The target is the multifunctional fatty acid oxidation complex subunit alpha from Enterobacteriaceae, possibly only one domain of it.

Target sequence: MLYKGDTLYLDWLEDGIAELVFDAPGSVNKLDTATVASLGEAIGVLEQQSDLKGLLLRSNKSSLYRRC

Starting nanobody, numbered sequentially along the chain: QVQLQESGGGLVAAGGSLRLSCAASGNVSSINSYGWYRQAPGKERELVASIASIGTTYYADSVKGRFTISRDNAKNTVYLAMASLKPEDTAVYYCAAREFIPLDGDLLLFRIIDYWGQGTQVTVSS

Predicted structure:
Amino acid sequence: MLYKGDTLYLDWLEDGIAELVFDAPGSVNKLDTATVASLGEAIGVLEQQSDLKGLLLRSNKSSLYRRC
Amino acid sequence: QVQLQESGGGLVAAGGSLRLSCAASGNVSSINSYGWYRQAPGKERELVASIASIGTTYYADSVKGRFTISRDNAKNTVYLAMASLKPEDTAVYYCAAREFIPLDGDLLLFRIIDYWGQGTQVTVSS
Repeated sequence: MLYKGDTLYLDWLEDGIAELVFDAPGSVNKLDTATVASLGEAIGVLEQQSDLKGLLLRSNKSSLYRRC
Repeated sequence: QVQLQESGGGLVAAGGSLRLSCAASGNVSSINSYGWYRQAPGKERELVASIASIGTTYYADSVKGRFTISRDNAKNTVYLAMASLKPEDTAVYYCAAREFIPLDGDLLLFRIIDYWGQGTQVTVSS
């Protein structure tokens, strides 16, 4: 686990490919203030990964987030 | 392509301050984040600070409270304000920029491209 927040996590999917998963409590993801802060922290962790070649965004909900 | 040029390095006494600048040129509208890295002789390059396009910042524990990253979008310039400098801050400091390229127009999968400056020396005398 590279980063775990309350509403999202970041982990390696395979060599050089990271996944950022939006996983808020409840039935939907929201782009609220806490999620924006967690996103910034996850991006900071990604910055430390000099071997990063790709990033997958995904959600454990039926859509990426409610207010796309 | 994106080009990065650092400036502002030099020799400073312990306890002193410096401000590094990183001027970005080329296709800068595609850059998602900027970072400052440093590499001291005999050590691995380490991330010092970063700033995302959404404004969120990150700092290494070794520089928290002493260094501040900021950006001026109108000038396409990123700054690292360094205060309370210590001899262990001596290193070559590199500006880096990271671009996320969506594949197939999809916002779910990205290719990552990193751009690097040539570095600027910071030397902190005891």

All structures here are models, and the effects on binding are predicted from them rather than measured.

What does D114T, in the nanobody's CDR3, do to the starting design, our first baseline?

Result: Predicted affinity is essentially unchanged. Aspartate grazes target S50, and threonine grazes target L52 instead. Nanobody R98 gains a salt bridge and a hydrogen bond to target E47, to no clear benefit. The baseline keeps D114.

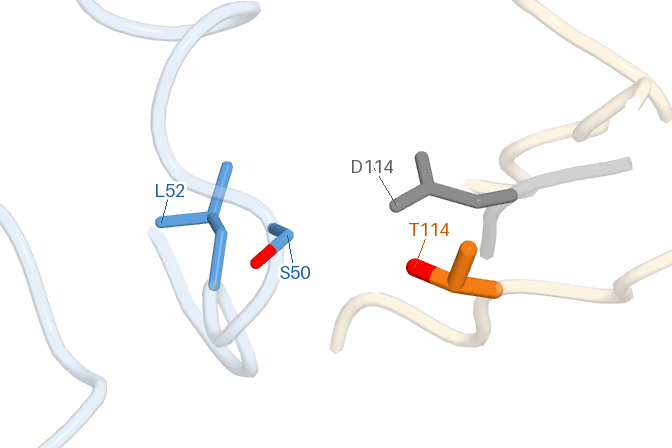
D114T beside target S50 and L52, with the old side chain gray, the new one orange and target residues blue. In every panel, a dashed line is a polar contact in that particular model; the description keeps to bonds found in a majority of the models.

How does the nanobody respond to Y58R/R98K/R111E, spanning CDR2 and CDR3?

Result: The variant ranks far worse, with no reliable bound arrangement. In the baseline, Y58 lies against target G44 and Q48 and hydrogen-bonds to Q48, while R111 only brushes the target. R98 hydrogen-bonds to the backbone of target L46 and Q49 and rests against L52. Lysine keeps the charge but may not reproduce those bonds, though any of the mutations could be responsible.

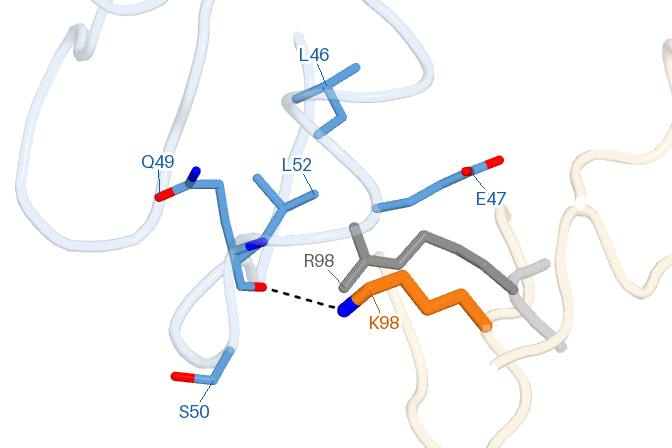
R98K with target L46, E47, Q49, S50 and L52.

What happens with I112F alone, in CDR3?

Result: Predicted affinity decreases sharply, and the model cannot place the nanobody with confidence. I112 nestles against target L52, K53 and G54, its backbone hydrogen-bonded to that of K53. A phenyl ring is probably too bulky where the main chains approach so closely.

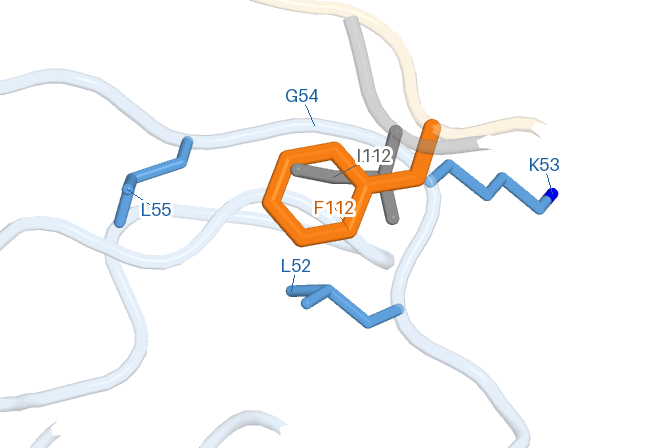
I112F with target L52, K53, G54 and L55.

Does L108N, an exchange of leucine for a polar amide in CDR3, make a difference?

Result: It is predicted to improve binding and becomes the baseline. Both residues form the same backbone hydrogen bond with target L57, and nanobody S50 loses its packing against target E47, so the contacts do not explain the gain.

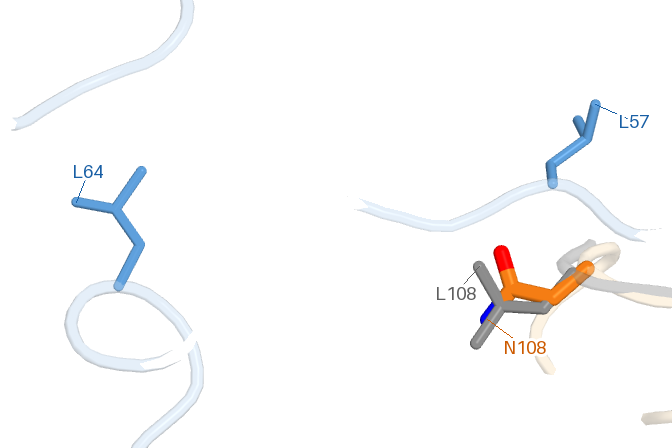
L108N near target L57 and L64.

What follows from S33V/R98K/I112L, in CDR1 and CDR3?

Result: The variant is expected to reduce affinity greatly and yields no dependable complex. Valine lacks the hydroxyl with which S33 can hydrogen-bond to target E47. The other mutations alter R98's hold on the target backbone and I112's fit against target L52 to G54, so the cause cannot be isolated.

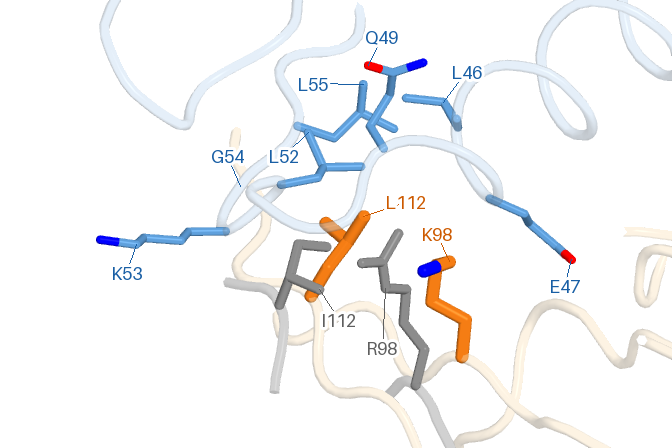
I112L and R98K with target L46, E47, Q49 and L52 to L55.

How does Y58Q/R98Q/L109V compare with the baseline?

Result: It ranks much worse, and its placement is uncertain. Baseline Y58 contacts target Q48, and L109 contacts L56 in the target's strand. The variant shrinks both side chains and removes the charge at 98, which may together leave too little to hold the nanobody in place.

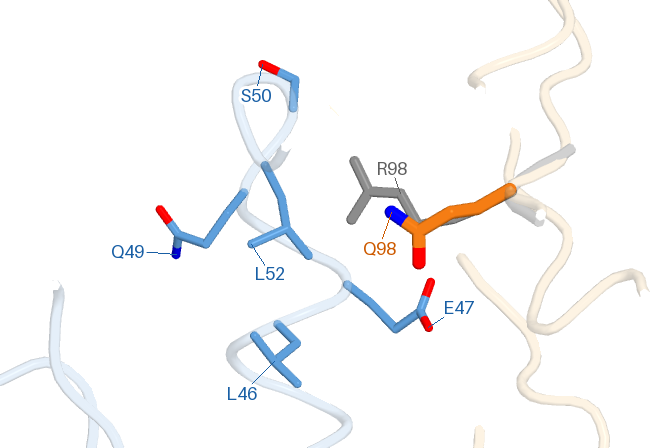
R98Q, laid onto the baseline pose, with target L46, E47, Q49, S50 and L52.

What is the effect of A52R/I54T in CDR2 together with R98Y?

Result: A large decrease in affinity is predicted, with no convincing binding mode. A52 and I54 only skim target E47 and I43, respectively. Losing R98's hydrogen bonds is a plausible cause, although a long arginine at 52 could also crowd the interface.

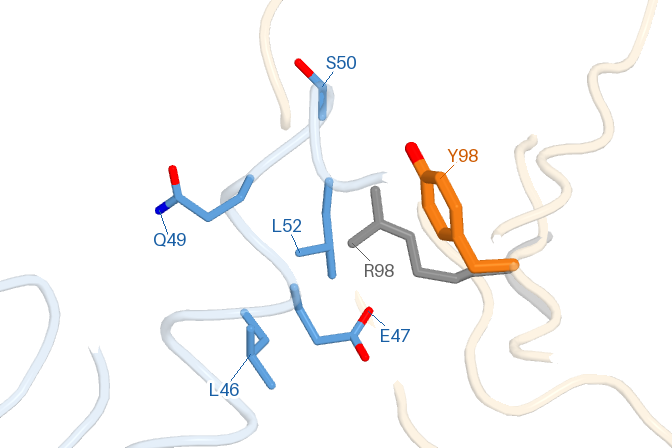
R98Y, laid onto the baseline pose, with target L46, E47, Q49, S50 and L52.

Where does L109W/R111T/D114G, all within CDR3, leave the design?

Result: This combination is predicted to impair binding severely, and no trustworthy complex emerges. R111 and D114 make only marginal contacts, whereas L109 sits against target L56. Tryptophan may be too large there, or glycine may loosen the loop.

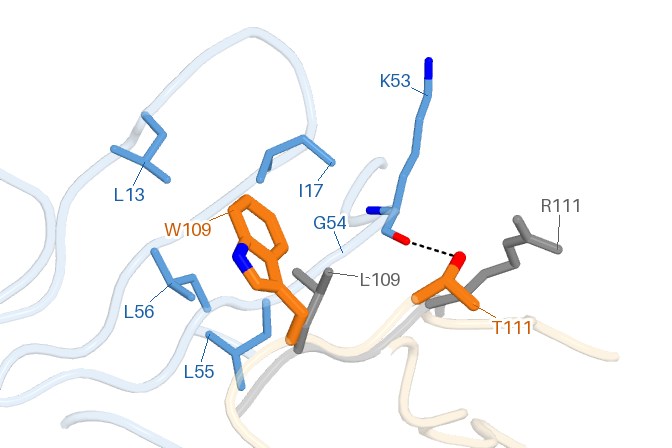
L109W and R111T with target L13, I17 and K53 to L56.

What about A52S/N108L/I112A, which includes a return to leucine at 108?

Result: Predicted affinity decreases steeply, and the nanobody finds no well-defined position. Leucine at 108 was compatible with the starting pose, and A52 has little contact to lose. That points tentatively to alanine at 112 being too small to fill the space against target L52 to G54.

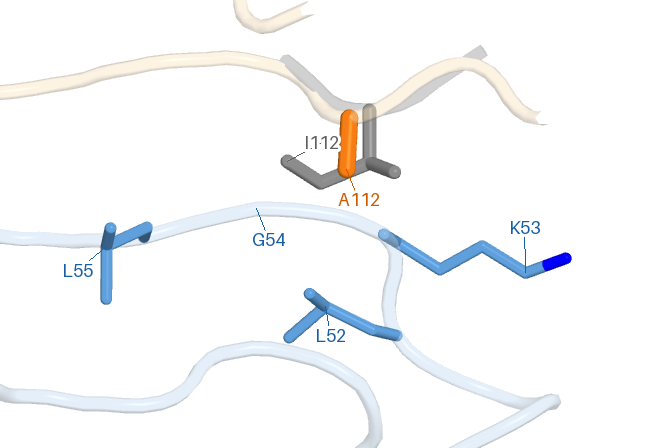
I112A with target L52, K53, G54 and L55.

How does I54L/F100L/R111Y, in CDR2 and CDR3, fare?

Result: The variant ranks worse. F100 lies firmly against target L55, which leucine scarcely reaches. Nanobody position 54 loses its faint contact with target I43, and Y111 only brushes target K53. Thinner hydrophobic packing at 100 is a reasonable, unproven explanation.

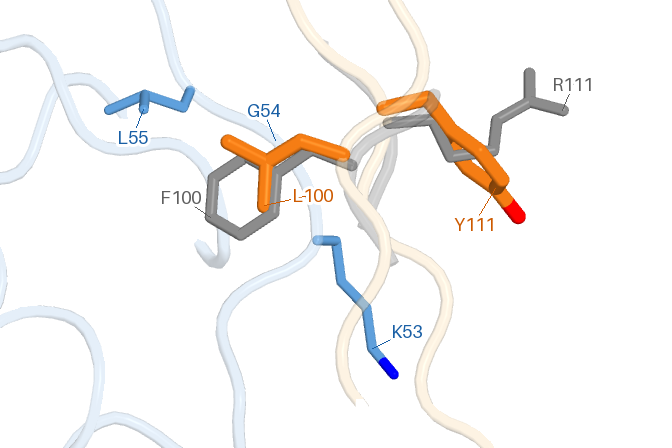
R111Y and F100L with target K53, G54 and L55.

What does A52V/F100Y/F110L do in these same loops?

Result: It is expected to enhance affinity, and all three mutations enter the baseline. Y100 keeps an aromatic ring against target L55. L110 retains the backbone hydrogen bond with L55, while its packing moves from target L57 to L55. V52 lightly touches target I43 and E47.

Nearby, nanobody S50 now contacts and hydrogen-bonds to target E47, and Y58 leaves target Q48 to hydrogen-bond with the backbone of G40. A better seating of CDR2 on the helix may account for the gain, but no single mutation can be credited.

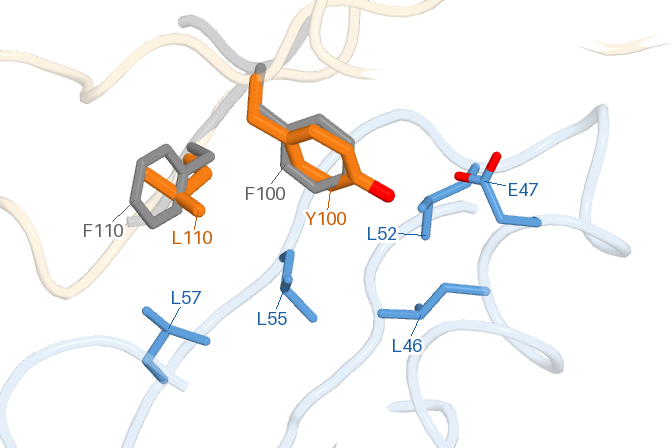
F110L and F100Y with target L46, E47, L52, L55 and L57.

What does R98S do on its own?

Result: Predicted affinity decreases dramatically, and no credible docked structure remains. Serine is probably too short to reach the backbone of target L46 and Q49 or to cover L52. This variant isolates the importance of R98, and fits the earlier combinations carrying lysine, glutamine or tyrosine there.

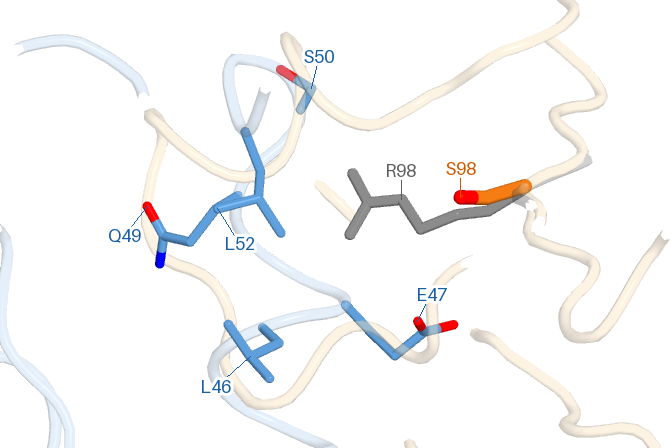
R98S, laid onto the baseline pose, with target L46, E47, Q49, S50 and L52.

How do the smaller side chains of S33G/Y58V affect the design?

Result: The pair is predicted to impair binding greatly, and the nanobody adopts a different pose. G33 makes no lasting contact, so the hydrogen bond to target E47 disappears. Y58 covers target G40, I43 and G44 and bonds to the G40 backbone, whereas V58 lies against E41 and G44 without that bond. Either loss could contribute.

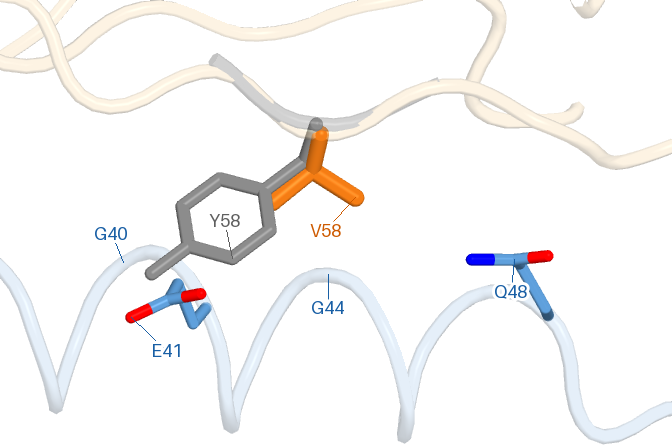
Y58V with target G40, E41, G44 and Q48, the old nanobody laid onto the new pose.

What if Y58D alone places a negative charge at that CDR2 position?

Result: It ranks far worse. Aspartate only grazes target G44 and Q48, and nanobody S50 loses its hold on target E47. A new hydrogen bond from Y100 to E47 does not compensate. The target's glycines leave a flat patch on the helix that probably suits a ring better than a short, charged group.

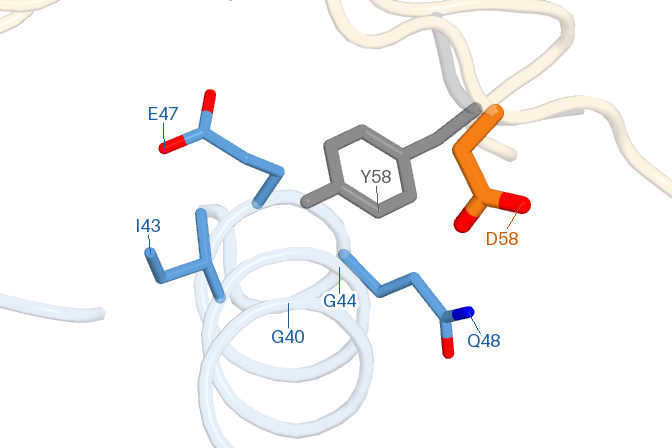
Y58D with target G40, I43, G44, E47 and Q48.

What comes of L110F/I112V, which restores phenylalanine at 110 and shortens residue 112?

Result: Predicted affinity increases, making this the baseline. F110 again lies against target L57 and keeps its backbone bond with L55. V112 gives up contact with target L55 but preserves the packing on L52 to G54 and the backbone bond with K53. Valine and isoleucine both branch at the beta carbon, which favors strand geometry and may explain why both fit. The two mutations' contributions cannot be separated.

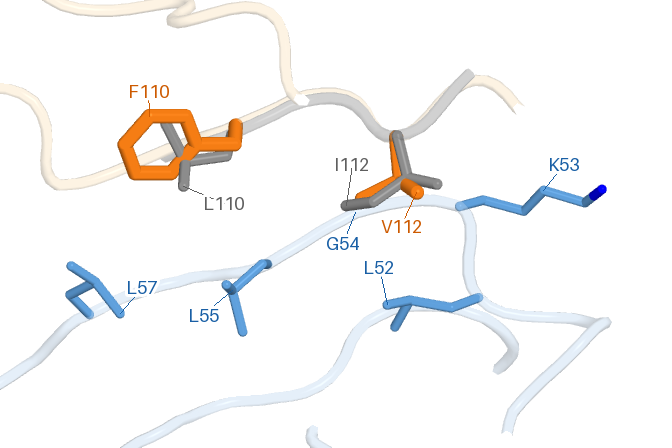
I112V and L110F with target L52 to L55 and L57.

How does S33F/F110L/R111F, in CDR1 and CDR3, perform?

Result: It is expected to reduce affinity substantially, and the model settles on no reliable complex. Leucine at 110 was accommodated earlier, and R111 only skims target K53 and G54. Suspicion falls mainly on the bulky ring replacing S33, which hydrogen-bonds to target E47, though this remains an inference.

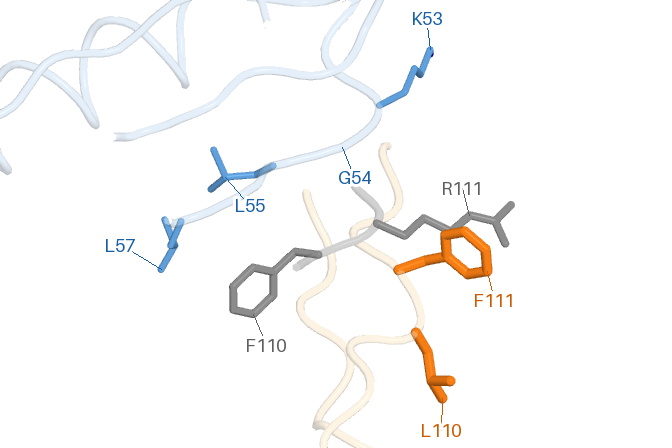
F110L and R111F, laid onto the baseline pose, with target K53, G54, L55 and L57.

What does a larger aromatic residue do in Y58W?

Result: The mutation is predicted to impair binding, though less than Y58D. Tryptophan rests against target Q48, giving up tyrosine's contacts with G40, I43 and G44 and its hydrogen bond. Nanobody S50 no longer packs against target E47, nor framework W116 against target S50. Tyrosine's size and hydroxyl both seem to matter, and Y58 stays.

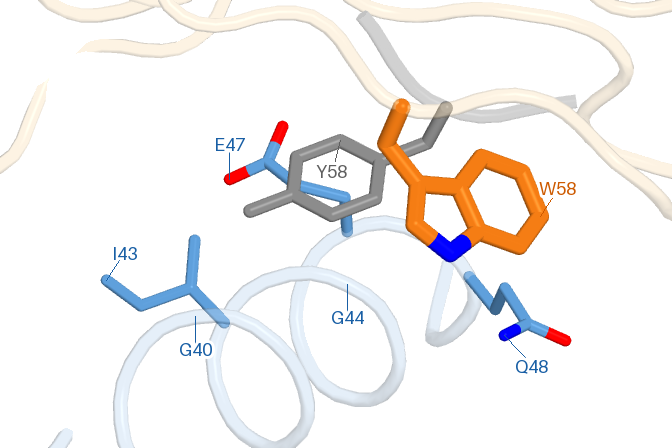
Y58W with target G40, I43, G44, E47 and Q48.

The best design overall carries A52V/F100Y/L108N/I112V. It ranks far better than the start, with moderate confidence in its predicted interface.

Final sequence: QVQLQESGGGLVAAGGSLRLSCAASGNVSSINSYGWYRQAPGKERELVASIVSIGTTYYADSVKGRFTISRDNAKNTVYLAMASLKPEDTAVYYCAAREYIPLDGDLNLFRVIDYWGQGTQVTVSS

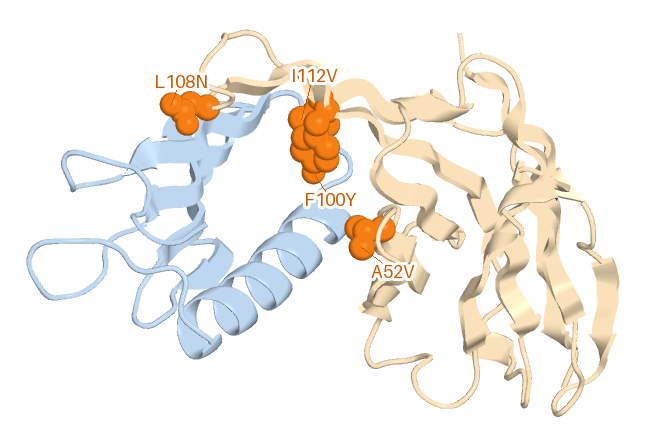
The final complex, with the target pale blue, the nanobody pale orange and side chains that differ from the start as orange spheres.

The predictions favor a nanobody that holds both the target's helix and its neighboring strand. On the helix, they favor tyrosine at 58 over target G40, I43 and G44, and arginine at 98 bonding to the backbone of target L46 and Q49. Target E47 takes hydrogen bonds from the nanobody's small S33 and S50 and from framework Y37, with framework L47 alongside.

Along the strand, CDR3 positions 108, 110 and 112 pair with the backbone of target L57, L55 and K53. The favored side chains are asparagine at 108, hydrophobic residues at 109 and 110 (leucine and phenylalanine in the best design), a compact beta-branched residue at 112, and an aromatic ring at 100 against target L55.

The predictions argue most clearly against shortening R98, replacing Y58 or putting a bulky ring at 112. Replacing S33 also looks risky, although that evidence comes only from combined mutations.